# Fitting a small helical binder to a GAD-like domain protein

How do you grip a surface that is both acidic and oily? At this site on a GAD-like domain protein from Bacillota, carboxylates lie beside exposed hydrophobic side chains. A binder has to cover the oily patches without cutting the charges off from water or a partner.

Our candidate is a 63-residue minibinder. Nobody measured binding here: all structures and outcomes are computed predictions.

Target sequence: MIEDFVKVKDVDKETIEKYRGKLPDEYLEIWQEHGYCTFYNGYLKIIDPEEYQALLERSYFLGNVSIPIMATAFGDIITWEKDEFLGIVKYRYGDNDVIQARFKYFMMDVEFGELDEEFFTIEQYDEAVEKYGELEYDECFGYVPLLALGGNESVNNLKKVKMKEHIALIYNMVGEI

Starting binder: MTKIERMKARLKETLKALKKLLREGEPITSKEARKYIKRLRYYMLTVSIEDPSYDFSEFRFFQ

Folding the sequences together gives this model.
Amino acid sequence: MIEDFVKVKDVDKETIEKYRGKLPDEYLEIWQEHGYCTFYNGYLKIIDPEEYQALLERSYFLGNVSIPIMATAFGDIITWEKDEFLGIVKYRYGDNDVIQARFKYFMMDVEFGELDEEFFTIEQYDEAVEKYGELEYDECFGYVPLLALGGNESVNNLKKVKMKEHIALIYNMVGEI
Amino acid sequence: MTKIERMKARLKETLKALKKLLREGEPITSKEARKYIKRLRYYMLTVSIEDPSYDFSEFRFFQ
């Protein structure tokens, strides 16, 4: 059982019904019970696909066949793809990859503390929170200068930034992933 | 390297790694082998969308 959901706001019933049959039932249950929220010590966010879809489609080569459903504390966008795969767009690295083949298996990894800590850079997240404080819901830790522009991948180069604005900045500076 | 070329490279690298794992005795049903199989399926799907003419014959046992 995941016990650290922090609700930010409700998801409209209309939005839940719009995505029924398009997103896993387990994901919609999180919307119903916890709304738009954070969990996993603030590392993960449940986001509004309506808010991020246009940005994803402009910035990710598979964006038009992907639904943005979660974000990490580093502004990576986690996607639901082809009614099967949990993908991730890591704007900070200019790359995408696959996390898991079913949403429920990802949530089991979260529940049992078995997320790949190197893949998700959890240690650096913990250090960033200790150094800079917790993120607001609309924030992420962004590297300044950007890694693609020669910035160092270190806690000292992280800054709290507005997540959508930072993703757009990366896209505008370095192009589509 | 283009995005699709990157995905094709990952597809081939993943198959090579899985074959090595199986040759070394890892059961195809193991947790470790399944990690490679899910990645293989994802990359095949991505490549099939972006290059419908790609020849997947060497991957058919993992579909």

Binder helices 1 and 2 face the target. Every replacement is in the binder, and each mutant is compared with the parent, the best design so far.

## Met7→Gln, Arg10→Pro and Tyr42→Met

In helix 1, Met7 grazes target Phe61 and Asn96, while Arg10 pairs with target Asp95 and hydrogen-bonds to the Asn96 backbone. In helix 2, Tyr42 hydrogen-bonds to target Tyr60 and Glu81. Would this mutant be a stronger or a weaker candidate?

Result: Far weaker, the prediction suggests. No reliable docking emerges. Proline may disrupt helix 1, though its effect cannot be separated from the others.

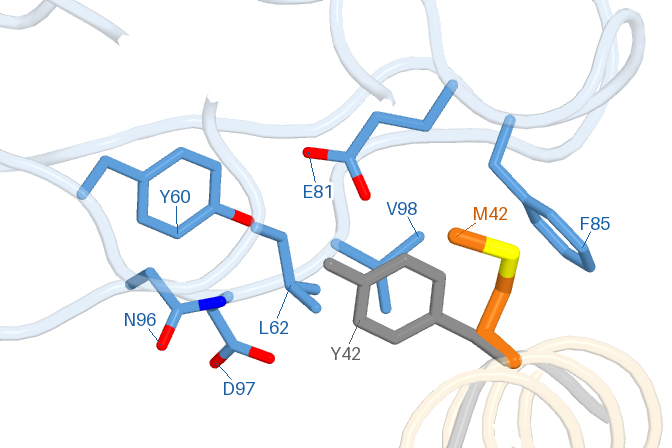
Tyr42→Met laid onto the parent's pose, with the old side chain gray, the new one orange, and target residues including Tyr60, Glu81 and Phe85 blue. These views use one predicted model apiece and draw its polar contacts as dashes; some don't hold up in repeat predictions, and the text doesn't count them.

## Lys3→Tyr

Lys3, early in helix 1, lies against target Phe61, Glu176 and Ile177, making a salt bridge and a backbone hydrogen bond with Glu176. Is the tyrosine mutant better, worse or equivalent?

Result: A much worse binder, as modelled. Its placement is uncertain, so the contacts cannot tell us why.

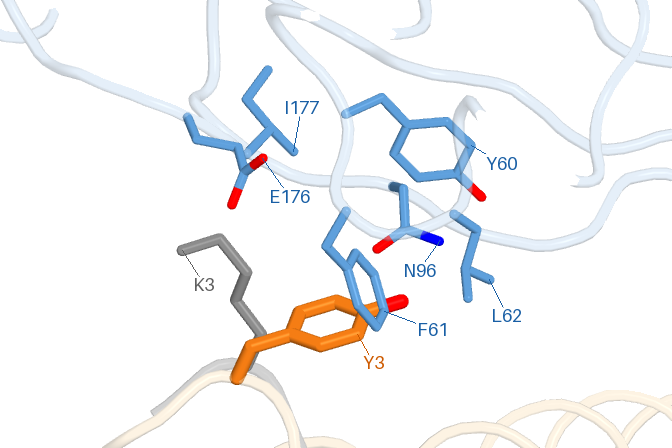
Lys3→Tyr laid onto the parent's pose, near target Phe61, Glu176 and Ile177.

## Lys3→Asn, Arg6→Asp and Arg39→Met

Lys3, Arg6 and Arg39 form salt bridges with target Glu176, Asp95 and Asp97, respectively. Does replacing them weaken predicted binding?

Result: Yes, greatly. The binder finds no convincing position. Removing positive charges and adding a negative one probably suits this acidic surface poorly.

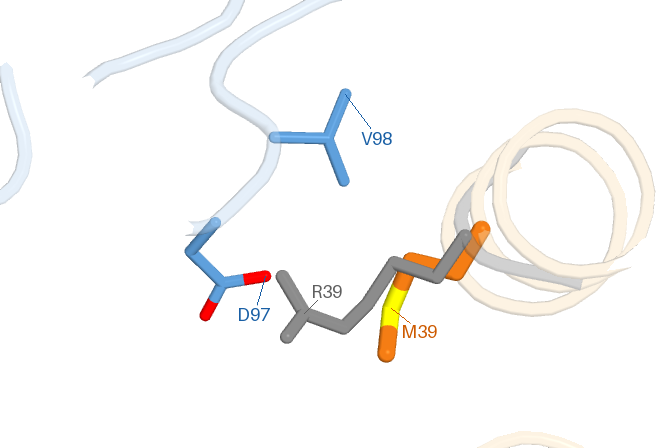
Arg39→Met overlaid on the parent's pose, beside target Asp97 and Val98.

## Lys3→Tyr, Tyr43→Phe and Leu45→Ala

Lys3 pairs with target Glu176. On helix 2, Tyr43 hydrogen-bonds to target Asp97, and Leu45 rests on target Lys82 and Phe85. Is this candidate stronger or weaker?

Result: Much weaker, by prediction, with no dependable complex. Lys3→Tyr was very damaging alone, so we learn little about the other replacements.

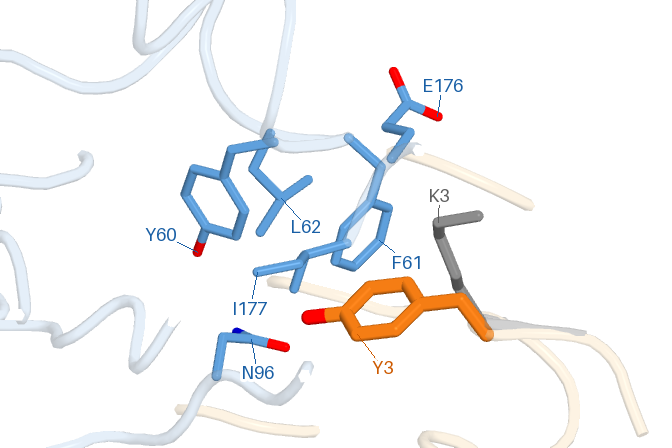
Lys3→Tyr in this mutant, placed on the parent's pose near target Phe61 and Glu176.

## Lys38→Ile

Lys38, on helix 2, lies against target Gln100 and hydrogen-bonds to it and to the Ile99 backbone. How does isoleucine compare: better, worse or equivalent?

Result: A far better predicted binder, and the new parent. Ile38 nestles against target Phe85 and Ala101. Covering this hydrophobic patch is probably worth more than lysine's hydrogen bonds, for which water competes.

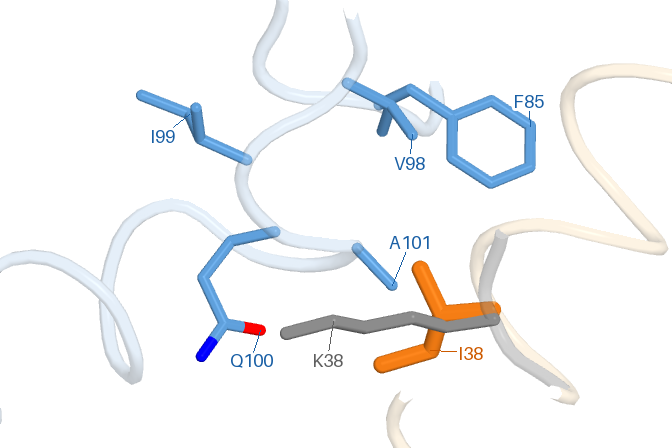
Lys38→Ile with target Phe85, Ile99, Gln100 and Ala101.

## Arg10→Asn

Arg10 reaches from helix 1 to target Asp95 and the backbone of Asn96. Does asparagine weaken binding?

Result: Yes, it is predicted to. Asn10 makes no lasting target contact, and binder Arg6 also loses its salt bridge to target Asp95. A short, neutral side chain seems to lack the reach and charge this spot favors.

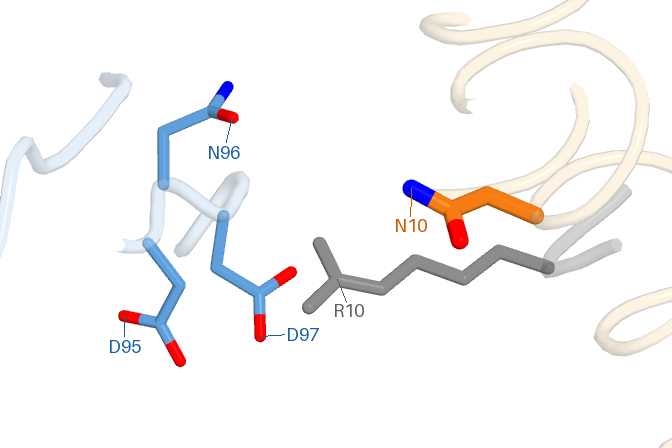
Arg10→Asn with target Asp95, Asn96 and Asp97.

## Tyr43→Asn

Tyr43 offers a hydrogen bond from helix 2 to target Asp97. Would asparagine make a stronger or a weaker candidate?

Result: Weaker, as computed. Asn43 has no steady partner, although binder Ile38 gains contact with target Val98. Asparagine can donate hydrogen bonds but is probably too short to span this gap.

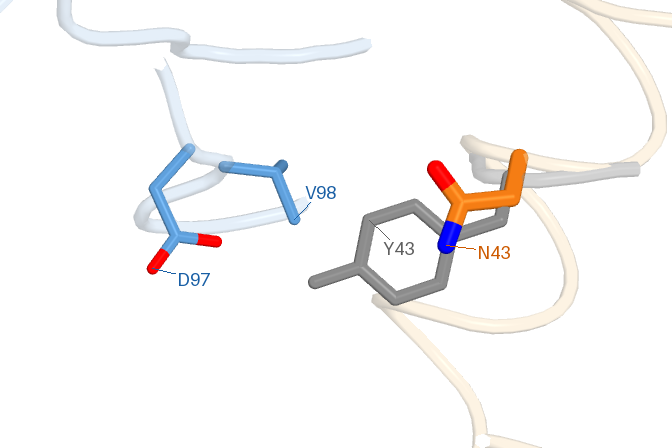
Tyr43→Asn with target Asp97 and Val98.

## Lys3→His, Arg39→Met and Arg41→Thr

Lys3 touches target Phe61, Ile177 and the Glu176 backbone. Arg39 and Arg41 pair with target Asp97 and Glu84 while leaning on Val98 and Phe85. Is the mutant better, worse or equivalent?

Result: Far worse in predicted binding, with no trustworthy placement. Losing helix 2's salt bridges is a plausible cause, but no replacement is isolated here.

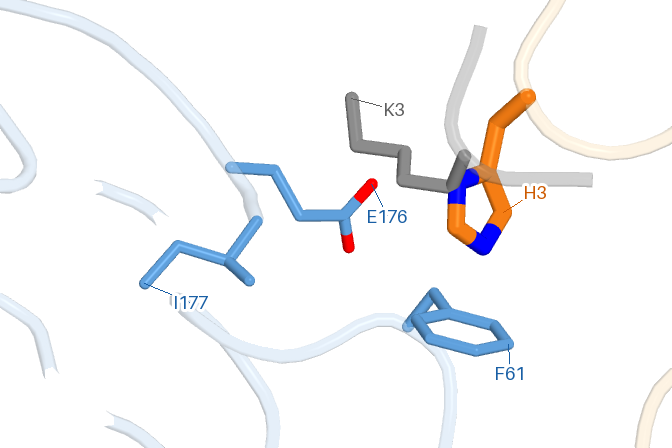
Lys3→His with target Phe61, Glu176 and Ile177.

## Tyr42→Arg

Tyr42 sits against target Glu81, Phe85 and Val98 and hydrogen-bonds to Tyr60 and Glu81. Does arginine weaken modelled binding?

Result: Yes, severely. No clear binding mode remains. Even beside a glutamate, positive charge seems a poor substitute for a flat ring tipped with a hydroxyl.

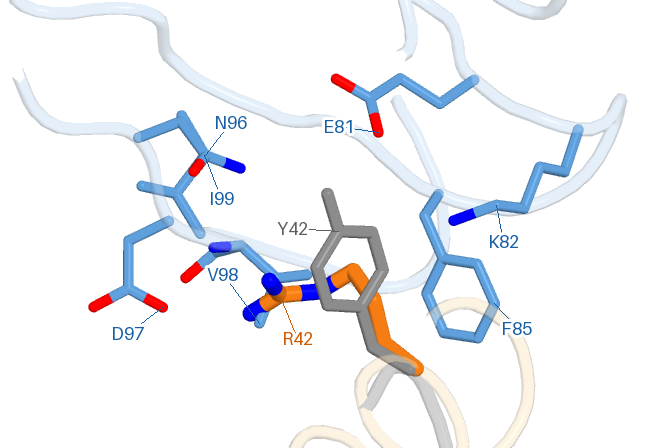
Tyr42→Arg laid onto the parent's pose, among target Glu81, Phe85 and Val98.

## Arg34→Glu, Tyr42→Gln and Ile49→Phe

Along helix 2, Arg34 has no steady target partner, Tyr42 meets target Glu81, Phe85 and Val98, and Ile49 touches target Lys82. Stronger candidate or weaker?

Result: Far weaker, the prediction indicates, and the docking is unresolved. Losing the Tyr42 ring may again contribute, though the other replacements could matter too.

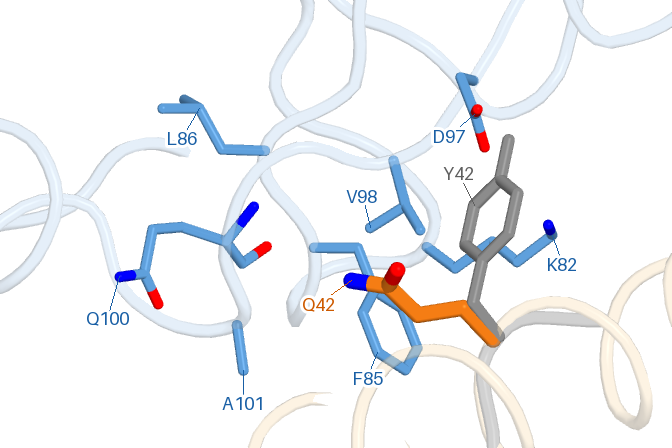
Tyr42→Gln overlaid on the parent's pose, with target Lys82, Phe85 and Val98.

## Lys3→Tyr, Arg6→Val and Lys31→Thr

Lys3 contacts target Phe61, Glu176 and Ile177, and Arg6 bonds to target Asp95 and Asn96. On helix 2, Lys31 pairs with target Glu114. Better, worse or equivalent?

Result: A much worse predicted binder. Tyr3 rests on target Phe61 and Leu62, but Val6 and Thr31 hold nothing. Among other shifts, binder Lys35 gains a salt bridge to target Asp116, while Tyr42 loses its bond to target Tyr60. The lost charge pairs may outweigh the gains.

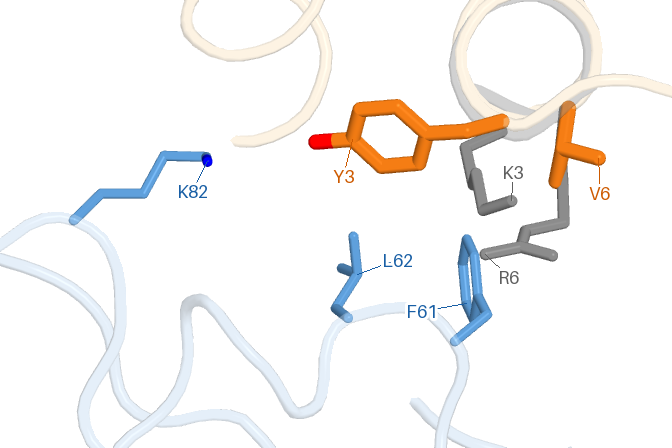
Lys3→Tyr and Arg6→Val, with the parent laid onto the mutant's pose, near target Phe61, Leu62 and Lys82.

## Arg39→Leu

Arg39 both pairs with target Asp97 and lies against Val98. Does leucine weaken binding?

Result: Yes, a large loss is predicted. Leu39 still touches target Val98 but cannot form the salt bridge. Binder Lys31, Arg41 and Tyr43 also lose contacts with target Glu114, Phe85 and Asp97, respectively. Positive charge here appears to help seat the whole helix.

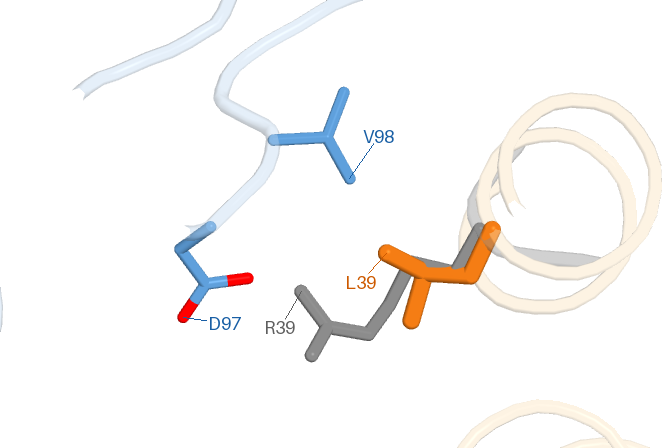
Arg39→Leu with target Asp97 and Val98.

## Arg34→Trp, Ile38→His and Arg39→Asn

Arg34 makes no lasting contact, Ile38 covers target Phe85 and Ala101, and Arg39 pairs with target Asp97. Would this mutant be stronger or weaker?

Result: Much weaker, as modelled, with no settled position on the target. The likely, though unseparated, costs are a more polar residue at 38 and the missing charge at 39.

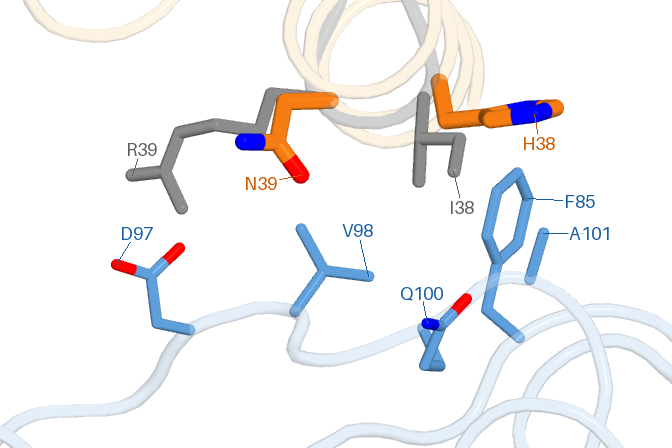
Arg39→Asn and Ile38→His placed on the parent's pose, with target Phe85, Asp97 and Ala101.

## Lys3→Glu, Arg34→Leu and Tyr42→Arg

Lys3 bonds to the backbone of target Glu176, Arg34 lacks a steady partner, and Tyr42 bonds to target Tyr60 and Glu81. Is the combination better, worse or equivalent?

Result: Far worse by prediction, and the binder cannot be placed reliably. Tyr42→Arg was very costly alone and could be explanation enough.

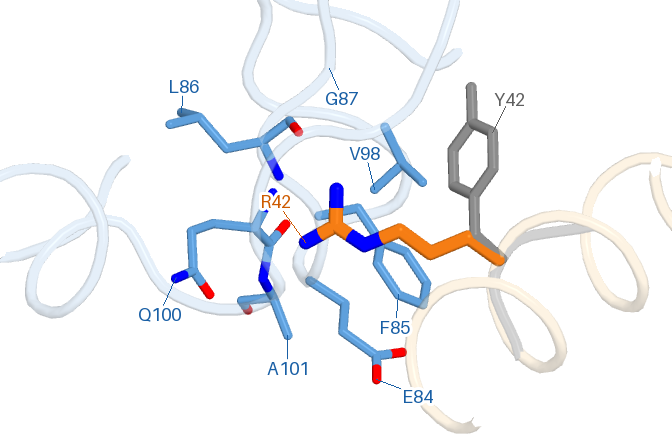
Tyr42→Arg in this mutant, laid onto the parent's pose near target Glu84, Phe85 and Val98.

## Lys3→His, Arg39→Lys and Thr46→Val

Lys3 touches target Phe61, Glu176 and Ile177, Arg39 pairs with target Asp97, and Thr46 on helix 2 meets target Phe61 and Leu62. Do these replacements weaken binding?

Result: No, they are predicted to strengthen it, and this becomes the parent. His3 keeps the packing and hydrogen-bonds to target Glu176, while Lys39 and Val46 preserve their predecessors' contacts. Valine swaps threonine's hydroxyl for a methyl, which may suit its oily neighbors, but the gain cannot be assigned to one replacement.

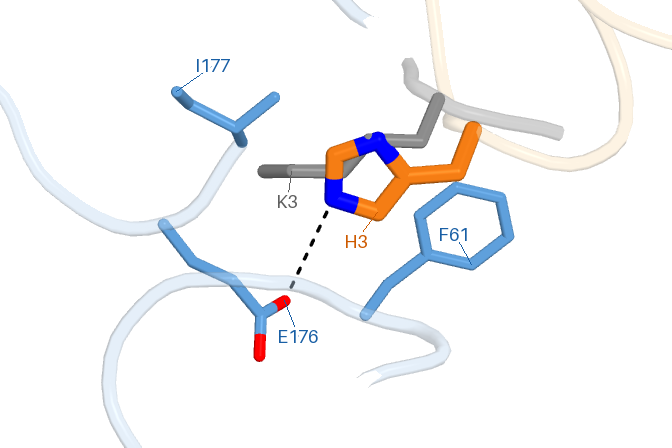
Lys3→His beside target Phe61, Glu176 and Ile177.

## His3→Phe, Ala9→Leu and Ile49→Leu

His3 contacts target Phe61, Glu176 and Ile177. Ala9, on helix 1, has no steady target partner, and Ile49 leans on target Lys82. Is this a stronger or a weaker candidate?

Result: Stronger, the prediction suggests, so it becomes the parent. Phe3 lies on target Phe61 and Leu62, Leu9 makes no lasting target contact, and Leu49 only brushes Lys82. Binder Lys31 gains a salt bridge to target Asp109, while Val46 leaves target Phe61. Hydrophobic packing by Phe3 may help, although the contacts do not explain why the similar tyrosine fared poorly in earlier parents.

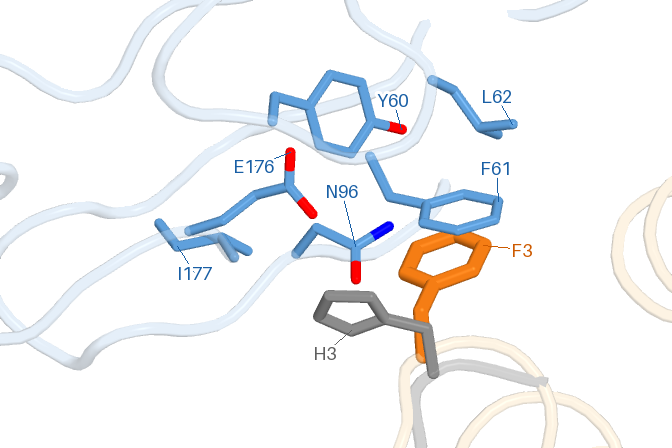
His3→Phe with target Phe61, Leu62, Glu176 and Ile177.

## Tyr43→Lys

In this parent, Tyr43 hydrogen-bonds to target Asp97 and also rests on Val98. Is lysine better, worse or equivalent?

Result: A worse binder, as computed. Lys43 forms a salt bridge with target Asp97 but gives up the Val98 packing. Binder Arg10 loses its bridge to that aspartate, while Lys39 gains a bond to the target's Val98 backbone. Another positive charge may simply compete for a carboxylate that is already well served.

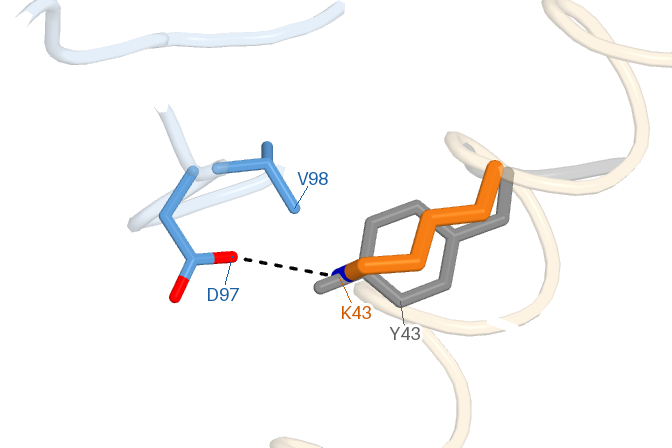
Tyr43→Lys with target Asp97 and Val98.

## Arg6→Lys, Met7→Arg and Tyr42→Met

Arg6 bonds to target Asp95 and Asn96, Met7 skims that asparagine, and Tyr42 engages target Tyr60, Glu81, Phe85 and Val98. Does this set weaken predicted binding?

Result: Yes, by a wide margin, leaving no credible docking. Methionine offers neither tyrosine's ring nor its hydroxyl, a likely cost, though the helix 1 replacements may contribute.

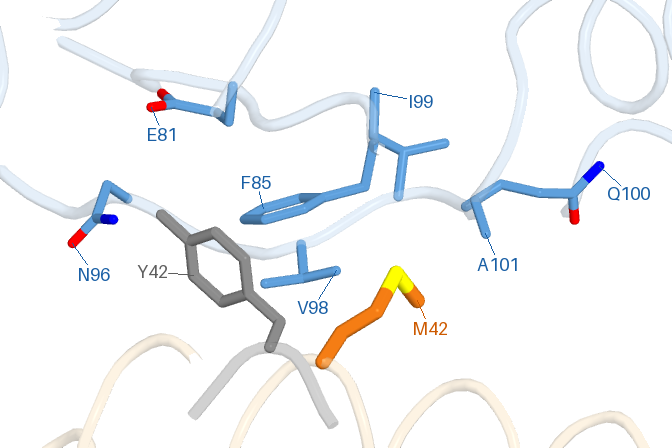
Tyr42→Met with target Glu81, Phe85 and Val98.

## Phe3→His, Ile4→Val and Arg10→Lys

On helix 1, Phe3 covers target Phe61 and Leu62, and Ile4 also touches Phe61. Arg10 engages target Asp95, Asp97 and the Asn96 backbone. Stronger or weaker?

Result: Neither; predicted binding is about the same, and the parent stays. His3 contacts target Phe61, Glu176 and Ile177, Val4 has no steady contact, and Lys10 keeps target Asp95 and Asn96 but not Asp97. Binder Met7 gains packing against target Phe61 as binder Glu50 loses it, and Arg6 reaches target Ile177. Gains and losses seem to cancel.

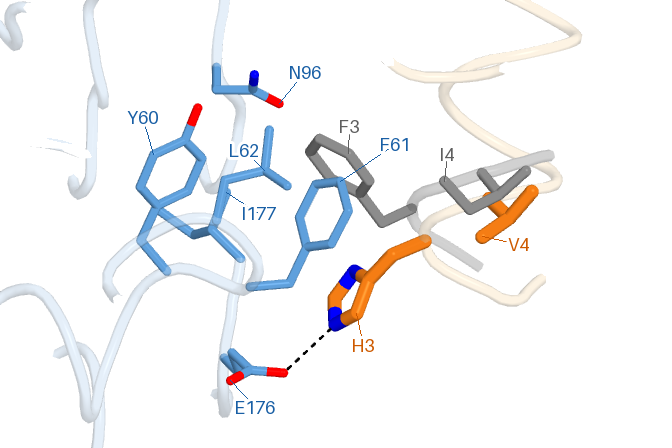
Phe3→His and Ile4→Val with target Phe61, Leu62, Glu176 and Ile177.

## What this target wants

The best design carries Lys3→Phe, Ala9→Leu, Lys38→Ile, Arg39→Lys, Thr46→Val and Ile49→Leu, and is predicted to bind far better than the start.

Final binder: MTFIERMKLRLKETLKALKKLLREGEPITSKEARKYIIKLRYYMLVVSLEDPSYDFSEFRFFQ

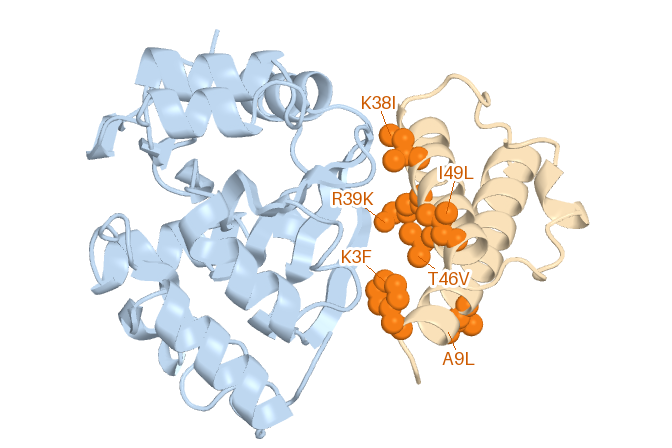
The final complex, with the target pale blue, the binder pale orange and side chains that differ from the start as orange spheres.

The predictions favor a helix 2 that matches the target's mixed chemistry. Binder position 38 prefers a hydrophobic side chain against target Phe85 and Ala101, the only gain traced to a single replacement. Position 39 wants arginine or lysine for target Asp97. Tyrosine is favored at 42 and 43, where it combines ring packing with hydrogen bonds, from 42 to target Tyr60 and Glu81 and from 43 to target Asp97.

Around that core, the favored designs keep long, positive side chains at binder positions 6 and 10 for target Asp95, at 31 for target Asp109 and Glu114, and at 41 for target Glu84. Of these, only position 10 was tested alone. Near target Phe61 and Leu62, phenylalanine or histidine at binder position 3 and valine at 46 are accommodated, though that evidence comes from combined replacements.

The predictions argue against removing the charge at binder position 10 or 39, giving up the tyrosine at 42 or 43, or placing tyrosine at 3. They also caution against adding positive charge just because the target is acidic: arginine at 42 and lysine at 43 both lower predicted binding, while trading a lysine for isoleucine at 38 raises it greatly.